The target was a LysR family transcriptional regulator from the Asgard group.

Target sequence: MSSSDEVLAKVAPEWKLWLEYDGEYVFGPGAYAILKSIDEEGTITAGAAALDMSYRYAWGIVKDIEKKLGVRILETYRGGNVGGGGAKITPEGRKLMNLFAAAKNKLESATADFRNES

Starting nanobody, numbered sequentially along the chain: QVQLVESGGGLVQAGGSLRLSCAASGFTSDDYYMHWYRQAPGKEREWVAAIDSKDGDTHYADSVKGRFTISRDNAKNTVYLQMNSLKPEDTAVYYCNVEIIEEDGDIYSYWGQGTQVTVSA

Predicted structure:
């Protein structure tokens, strides 16, 4: 087997995934990570900090998605309560995360066979 | 203490217009979002529109796009909702809401008491 044949045998397909609405990008791996981190940490500021980003950047990403879709994907808890603040993924936000995760899983499955062929 | 007071609600015929106001006070941060929500009888509260304090960028629910306009008077710390081409489906209590970062580093929501809008057929 030539060295070029050995190199080409290691070439495998890859992909990128994002979600669109009316032909416009709305949701990708970064948005998924932000929402997942907020869900795990309980607040926007803690979720952003866990990803080494400013709260303003993370908050802006969420608001841009909301603008494009015309729905809330994240809600904050009422101020003035003794329990402090927080943030909660809305049902619409959960649907986006689930759609992204499901699509990702299908793409991983679809491309897995190429890596096992030699 | 954060206070939000809505006004401008009332009875209007379908096809008509109404302008709501929300007077906000009691916070010092300049980094916040103002929202309008509404709740019709027997339904869950739904989001209507938002405006960013920093750049004035606006966001709308699909059900009101092209009919409602959110705007802001920075000098008075007041937010407006201009509602045109009103439909009976727009009948609801309209609430003003602010999402604002506080000194503890977290983002909190505060709500007004609401103003009734009734659109007759």
């Amino acid at each position: 087997m030539s060295s070029s044949d050995e190199v080409l045998a290691k070439v495998a397909p890859e992909w990128k995934l994002w979600l669109e609405y009316d032909g416009e990008y709305v949701f990708g791996p970064g948005a998924y990570a932000i929402l997942k981190s907020i869900d795990e940490e309980g607040t926007i500021t803690a979720g952003a900090a866990a990803l080494d980003m400013s709260y303003r950047y993370a908050w802006g990403i969420v608001k841009d998605i909301e603008k494009k879709l015309g729905v809330r994907i994240l809600e904050t808890y009422r101020g003035g309560n003794v329990g402090g603040g927080g943030a909660k993924i809305t049902p619409e936000g959960r649907k986006l995360m689930n759609l992204f995760a499901a699509a990702k899983n299908k793409l991983e499955s679809a491309t897995a066979d190429f890596r096992n062929e030699s | 203490q954060v206070q939000l007071v809505e006004s401008g609600g009332g009875l209007v015929q379908a096809g008509g217009s109404l302008r709501l106001s929300c007077a906000a006070s009691g916070f010092t941060s300049d980094d916040y979002y103002m929202h309008w929500y509404r709740q019709a009888p027997g339904k869950e509260r739904e989001w209507v529109a938002a405006i960013d304090s920093k750049d004035g960028d606006t966001h709308y629910a699909d059900s009101v796009k092209g009919r409602f306009t959110i705007s802001r008077d920075n000098a008075k710390n007041t937010v407006y909702l201009q509602m045109n081409s009103l439909k009976p489906e727009d009948t609801a209590v309209y609430y003003c809401n602010v999402e604002i970062i506080e000194e503890d580093g977290d983002i909190y929501s505060y709500w007004g008491q609401g103003t009734q809008v009734t659109v007759s057929a």

All structures and outcomes were computed, so each verdict is a prediction and not an assay result.

The first round combined Tyr33Val in CDR1, Lys54Gly in CDR2 and Asp106Arg in CDR3. Binder Tyr33 had hydrogen-bonded to target Arg56 and packed against Trp59 and Lys63, Lys54 had only grazed Arg56, and Asp106 had touched Thr43 and hydrogen-bonded to Thr45. Together the substitutions greatly weakened predicted affinity. No reliable complex was obtained, and the loss could not be assigned to any one change.

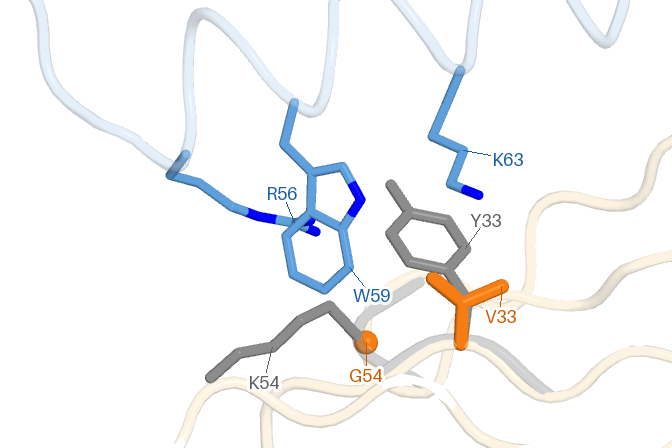
Tyr33Val and Lys54Gly overlaid on the earlier pose near target Arg56, Trp59 and Lys63, with old side chains gray, new ones orange and target residues blue. Each close-up shows one of several predicted models, with close polar atoms joined by dashes; some don't hold up in repeat predictions, and the text doesn't count them.

Round 2 tested Asp31Met in CDR1 of the starting design. The aspartate had packed against target Arg56, formed a salt bridge with it and hydrogen-bonded to Tyr55. The computed verdict was strongly detrimental. The variant had no dependable pose, possibly because a flexible, nonpolar methionine gave up the polar contacts and supplied little in return.

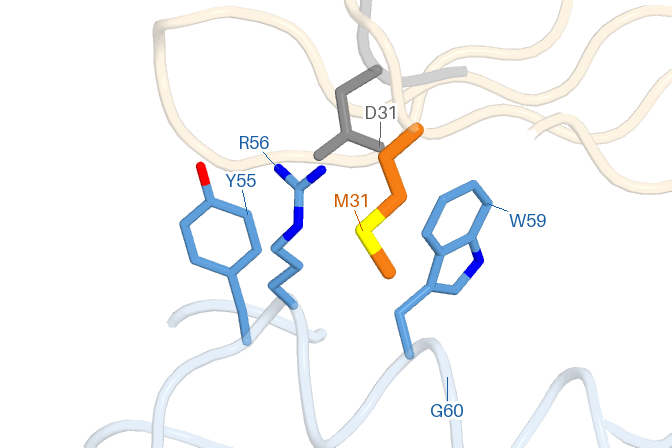
Asp31Met beside target Tyr55, Arg56 and Trp59.

Round 3 paired Tyr33Asp with Ser109Asp and Tyr110Gln in CDR3. Besides the contacts of Tyr33, these sites included hydrogen bonds from Ser109 to target Thr76, its backbone pairing with Tyr77 and Gly79, and the packing of Tyr110 on Gly79. Predicted binding was far worse than that of the current lead. The binder could not be placed with confidence. Removing aromatic rings and putting a charge on the paired backbone segment were both plausible causes, but they were not separated.

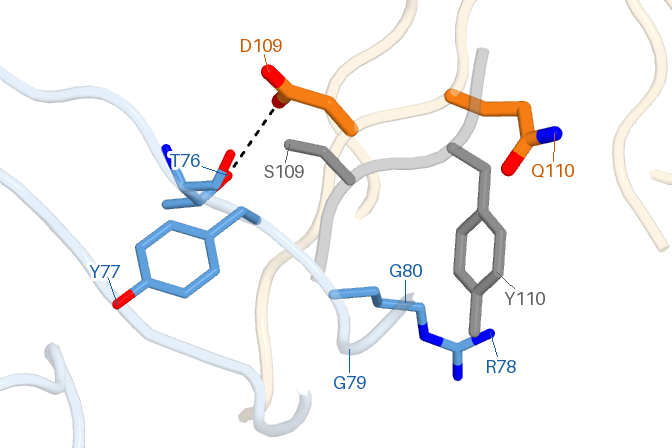
Ser109Asp and Tyr110Gln along target residues Thr76 to Gly80.

In round 4, Tyr33Leu alone replaced the side chain that lay against target Trp59 and Lys63 and bonded to Arg56. The mutant was classified as strongly affinity-reducing in the prediction. It yielded no trustworthy pose, which suggested that hydrophobic bulk could not stand in for tyrosine's flat ring and hydroxyl.

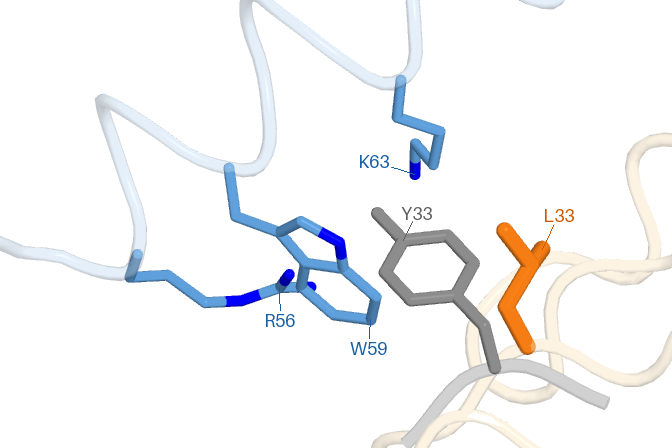
Tyr33Leu near target Arg56, Trp59 and Lys63.

Round 5 introduced Asp106Tyr, where the aspartate had rested on target Thr43 and hydrogen-bonded to Thr45. The substitution made modelled binding much weaker. No binding mode was resolved with confidence. A short carboxylate is a good acceptor for threonine, and the longer tyrosine probably could not reproduce that geometry.

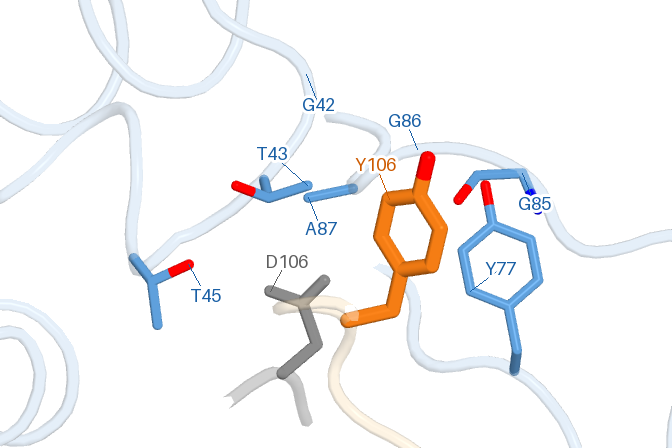
Asp106Tyr beside target Thr43 and Thr45.

Round 6 made Asp52Ser in CDR2, at a residue that had formed a salt bridge with target Arg56. The change improved predicted affinity, and the variant became the current lead. Ser52 had no persistent target contact. Binder His59 gained packing on target Lys63, but Asp31 lost its packing on Arg56, Tyr33 lost its hydrogen bond to it, and Lys54 came close to its like charge. These contacts did not explain the gain, although they implied that the Asp52 salt bridge and the Tyr33 hydrogen bond were dispensable.

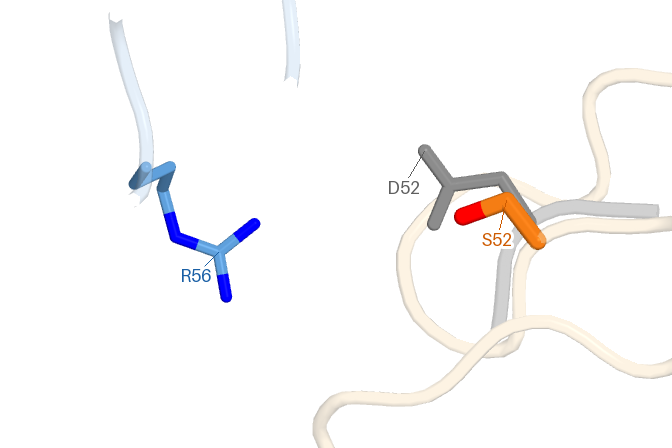
Asp52Ser near target Arg56.

Round 7 tested Ile107Phe in CDR3 of the new lead. The isoleucine had packed among target Ile44, Trp59 and Thr76. The variant was predicted to be highly detrimental. It gave no reliable complex, probably because a rigid phenyl ring was too large for this mostly hydrophobic site.

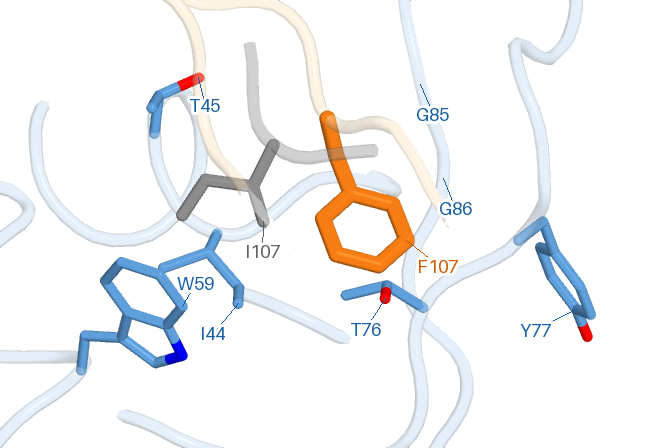
Ile107Phe overlaid on the earlier pose among target Ile44, Trp59 and Thr76.

Round 8 tried Ile107Leu, exchanging the residue against target Ile44, Trp59 and Thr76 for its isomer. Computed binding fell far below that of the current lead. Leucine kept Trp59 and Thr76 and paired its backbone with Gly86, but no longer reached Ile44. Binder Glu99 and Ile101 gained packing on Trp59, while hydrogen bonds from Glu99 to Thr76 and from Asp106 to Thr45 disappeared, as did Tyr108 packing on Gly79. With size unchanged, the site appeared to prefer branching at the beta carbon, next to the backbone.

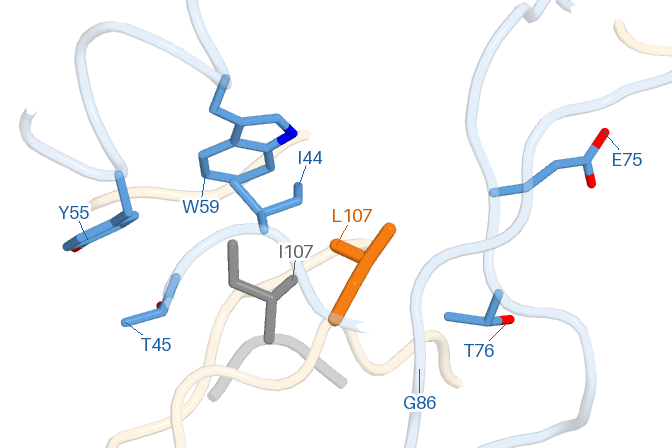
Ile107Leu among target Ile44, Tyr55, Trp59, Thr76 and Gly86.

Round 9 combined Ile101Arg, Ile107Val and Tyr108Ala, all in CDR3. Ile101 had packed on target Tyr55, Ile107 on Ile44, Trp59 and Thr76, and Tyr108 on the loop glycines Gly79, Gly84 and Gly85. The prediction classed the mutant as affinity-enhancing, and all three substitutions were carried forward. Arg101 still lay against Tyr55, Val107 retained the isoleucine's partners and added Tyr55, and Ala108 only brushed the loop. Hydrogen bonds from binder Asp31 to Tyr55, Gly105 to Thr45 and Ser109 to Tyr77 were lost. Smaller side chains may have let CDR3 settle better, but no single substitution could be credited.

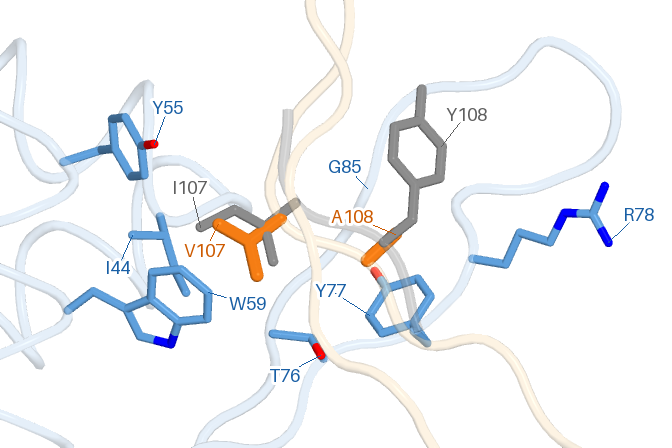
Ile107Val and Tyr108Ala near target Ile44, Tyr55, Trp59, Thr76 and Gly85.

Round 10 applied Val107Phe to this lead, at the valine seated among target Ile44, Tyr55, Trp59 and Thr76. It made predicted binding much weaker. The pose was again uncertain, consistent with a site too tight for a ring in either background.

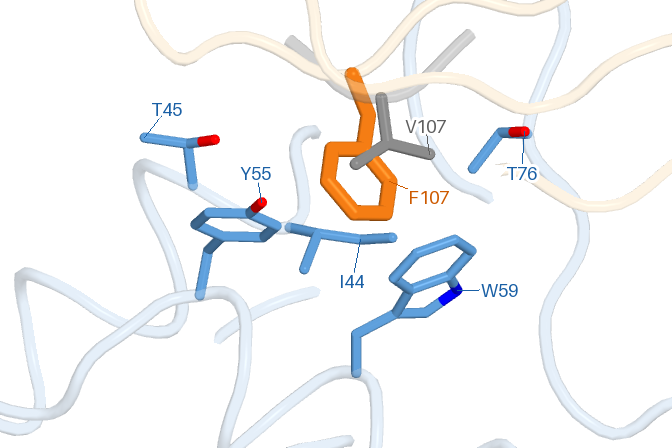
Val107Phe among target Ile44, Tyr55, Trp59 and Thr76.

Round 11 brought together Val107Leu, Ala108Tyr and Ser109Tyr. Val107 had filled the hydrophobic site, Ala108 had lightly touched the neighboring target loop, and Ser109 had hydrogen-bonded to the side chain and backbone of Thr76. The set sharply reduced computed affinity. No credible pose emerged. Enlarging three consecutive residues may have crowded the interface, although leucine at 107 had already fared poorly by itself.

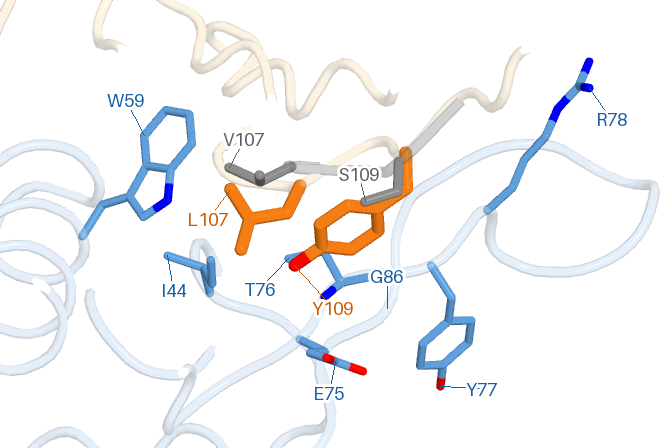
Val107Leu and Ser109Tyr overlaid on the earlier pose near target Ile44, Trp59 and Thr76.

Round 12 tested Asp31Tyr. In the current lead, the aspartate had packed against target Arg56 and formed a salt bridge with it. The predicted verdict was beneficial, and this variant took over as lead. Tyr31 packed on Tyr55, Arg56 and Trp59 and hydrogen-bonded to the Arg56 backbone, while neighboring binder Asp30 took up a salt bridge with Arg56. Packing of Asp106 on Gly85 and of Tyr110 on Arg78 was lost. The ring probably suited this aromatic and cationic patch, and its hydroxyl offered a bond that methionine, tried in an earlier background, could not.

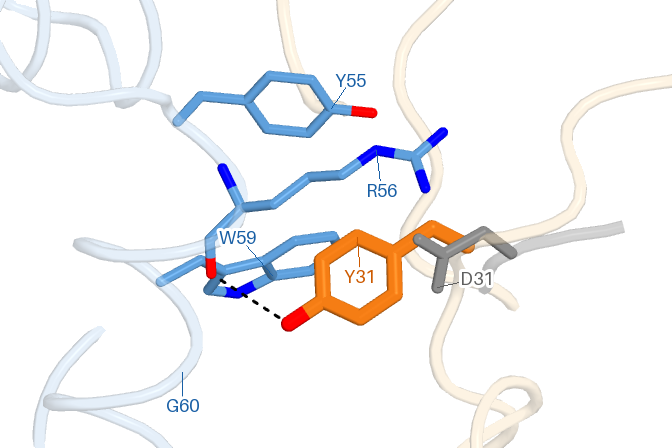
Asp31Tyr beside target Tyr55, Arg56 and Trp59.

Round 13 made Val107Tyr, again at the residue contacting target Ile44, Tyr55, Trp59 and Thr76. Modelled binding was far poorer than that of the current lead. The complex could not be modelled reliably. Like phenylalanine, tyrosine was probably too large, and it also brought a hydroxyl to a largely nonpolar site.

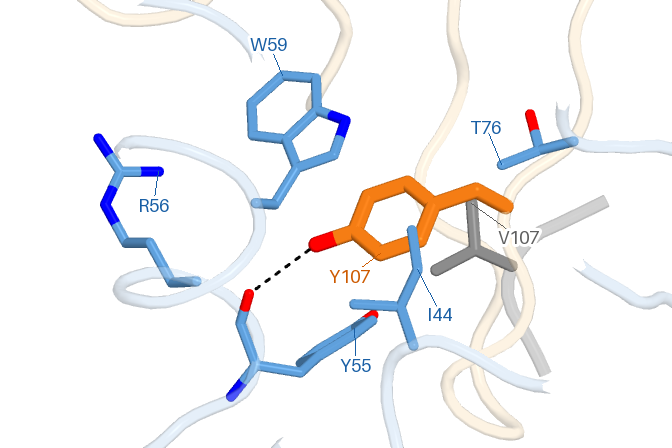
Val107Tyr among target Ile44, Tyr55, Trp59 and Thr76.

Round 14 introduced His59Asp in CDR2, where the histidine had lain against target Lys63 and Lys67. This mutant was computed to be strongly affinity-reducing. It had no well-defined pose. Although an acid might seem to complement lysines, packing of the ring along their side chains apparently mattered more than added charge.

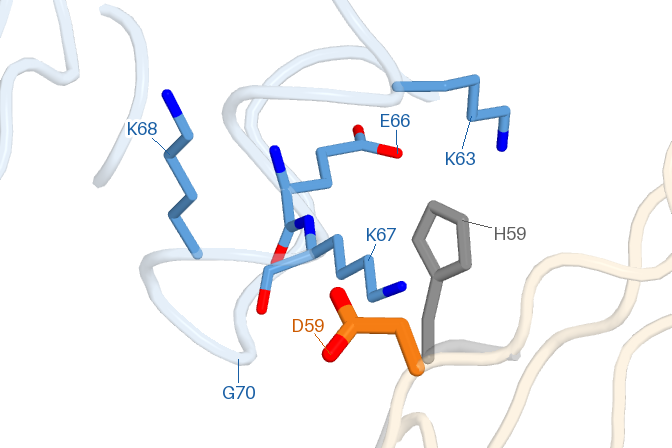
His59Asp overlaid on the earlier pose near target Lys63, Glu66 and Lys67.

Round 15 tested Tyr110Glu, at the CDR3 residue that had packed on target Gly79. The substitution was predicted to make binding much weaker. No confident placement was found. Glycine exposes flat backbone that a ring can cover, and a flexible, charged glutamate was probably a poor replacement.

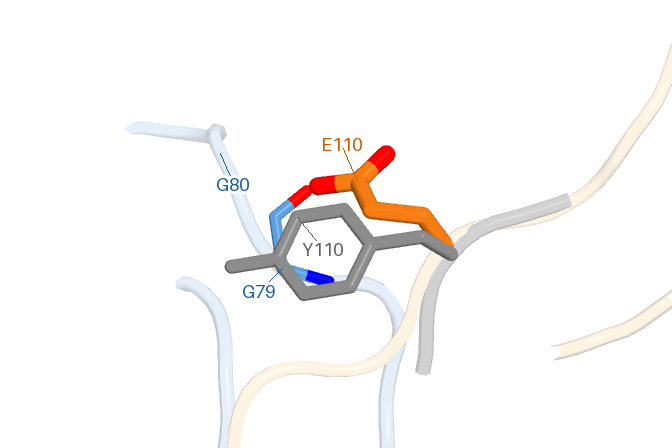
Tyr110Glu beside target Gly79 and Gly80.

In round 16, Ala108Tyr restored the starting residue where alanine had made only glancing contact with target Thr76 to Gly79 and Gly85. The reversion greatly lowered predicted affinity. Tyr108 packed on Arg78, Gly84 and Gly85 and hydrogen-bonded to the Gly85 backbone. However, binder Tyr31 lost its hydrogen bond to Arg56, Asp106 lost its bond to Thr45, and Val107 no longer packed on Tyr55. The ring seemed to gain local contacts at the expense of more valuable ones elsewhere, which supported a small residue here in this lead.

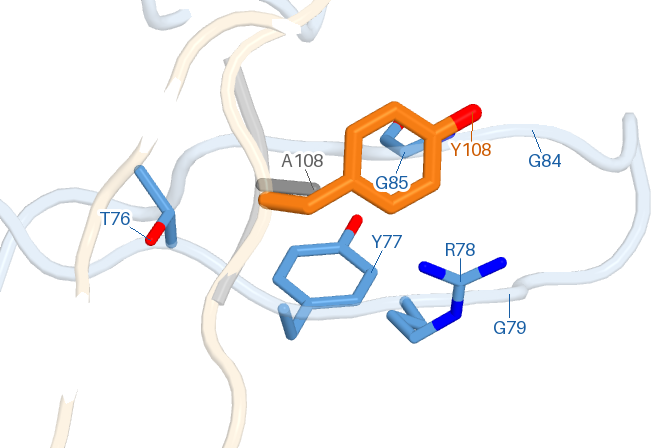
Ala108Tyr near target Arg78, Gly84 and Gly85.

Round 17 made Asp57Tyr in CDR2. The aspartate had packed on target Lys67 and formed a salt bridge with it, while lying near the like-charged Asp64. The computed verdict was heavily detrimental. The pose shifted, Tyr57 found no lasting partner, and binder His59 lost its packing on Lys63. The salt bridge had probably helped hold CDR2 in place, outweighing any repulsion from Asp64.

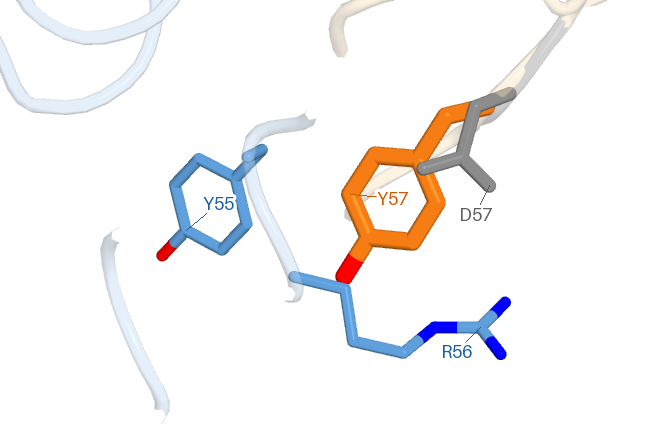
Asp57Tyr, with the earlier binder overlaid on the new pose and target Tyr55 and Arg56 drawn.

The best design overall was the round 12 variant, carrying Asp31Tyr, Asp52Ser, Ile101Arg, Ile107Val and Tyr108Ala. Its interface was modelled with confidence, and its predicted binding was far better than that of the starting nanobody.

Final sequence: QVQLVESGGGLVQAGGSLRLSCAASGFTSDYYYMHWYRQAPGKEREWVAAISSKDGDTHYADSVKGRFTISRDNAKNTVYLQMNSLKPEDTAVYYCNVEIREEDGDVASYWGQGTQVTVSA

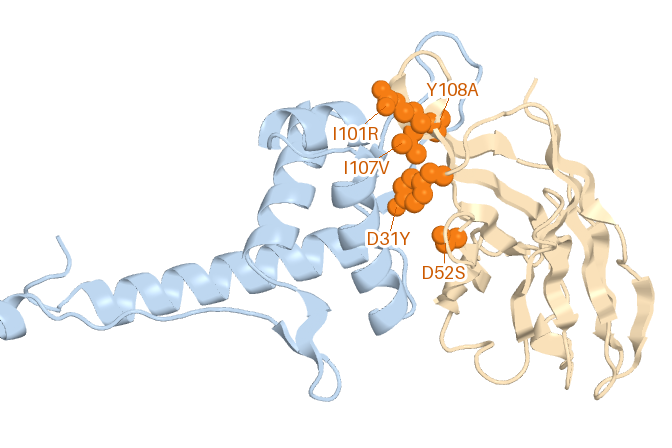
The whole final complex, with the target pale blue, the binder pale orange and side chains that differ from the start as orange spheres.

The predictions favored a compact, beta-branched residue at binder position 107, against target Ile44, Tyr55, Trp59 and Thr76, with a small neighbor at 108. They favored rings on the surrounding surfaces: Tyr31 against target Tyr55, Arg56 and Trp59, Tyr33 against Trp59 and Lys63, His59 along Lys63 and Lys67, and Tyr110 over Gly79. Aspartate was preferred at 57, opposite Lys67, and at 106, opposite Thr45, whereas serine outperformed it at 52.

Other binder contacts were present in the best model but were never tested singly. Glu99 formed salt bridges with target Lys63 and Arg72, Asp30 paired with Arg56, Arg101 packed on Thr45 and Tyr55, and Ser109 hydrogen-bonded to Thr76 and the adjoining backbone. Framework Tyr37 and Trp47 met Arg72, and Trp111 met Arg78. The predictions argued against leucine or aromatics at 107, tyrosine at 57, 106 or 108, methionine at 31, leucine at 33, and acids in place of the rings at 59 and 110.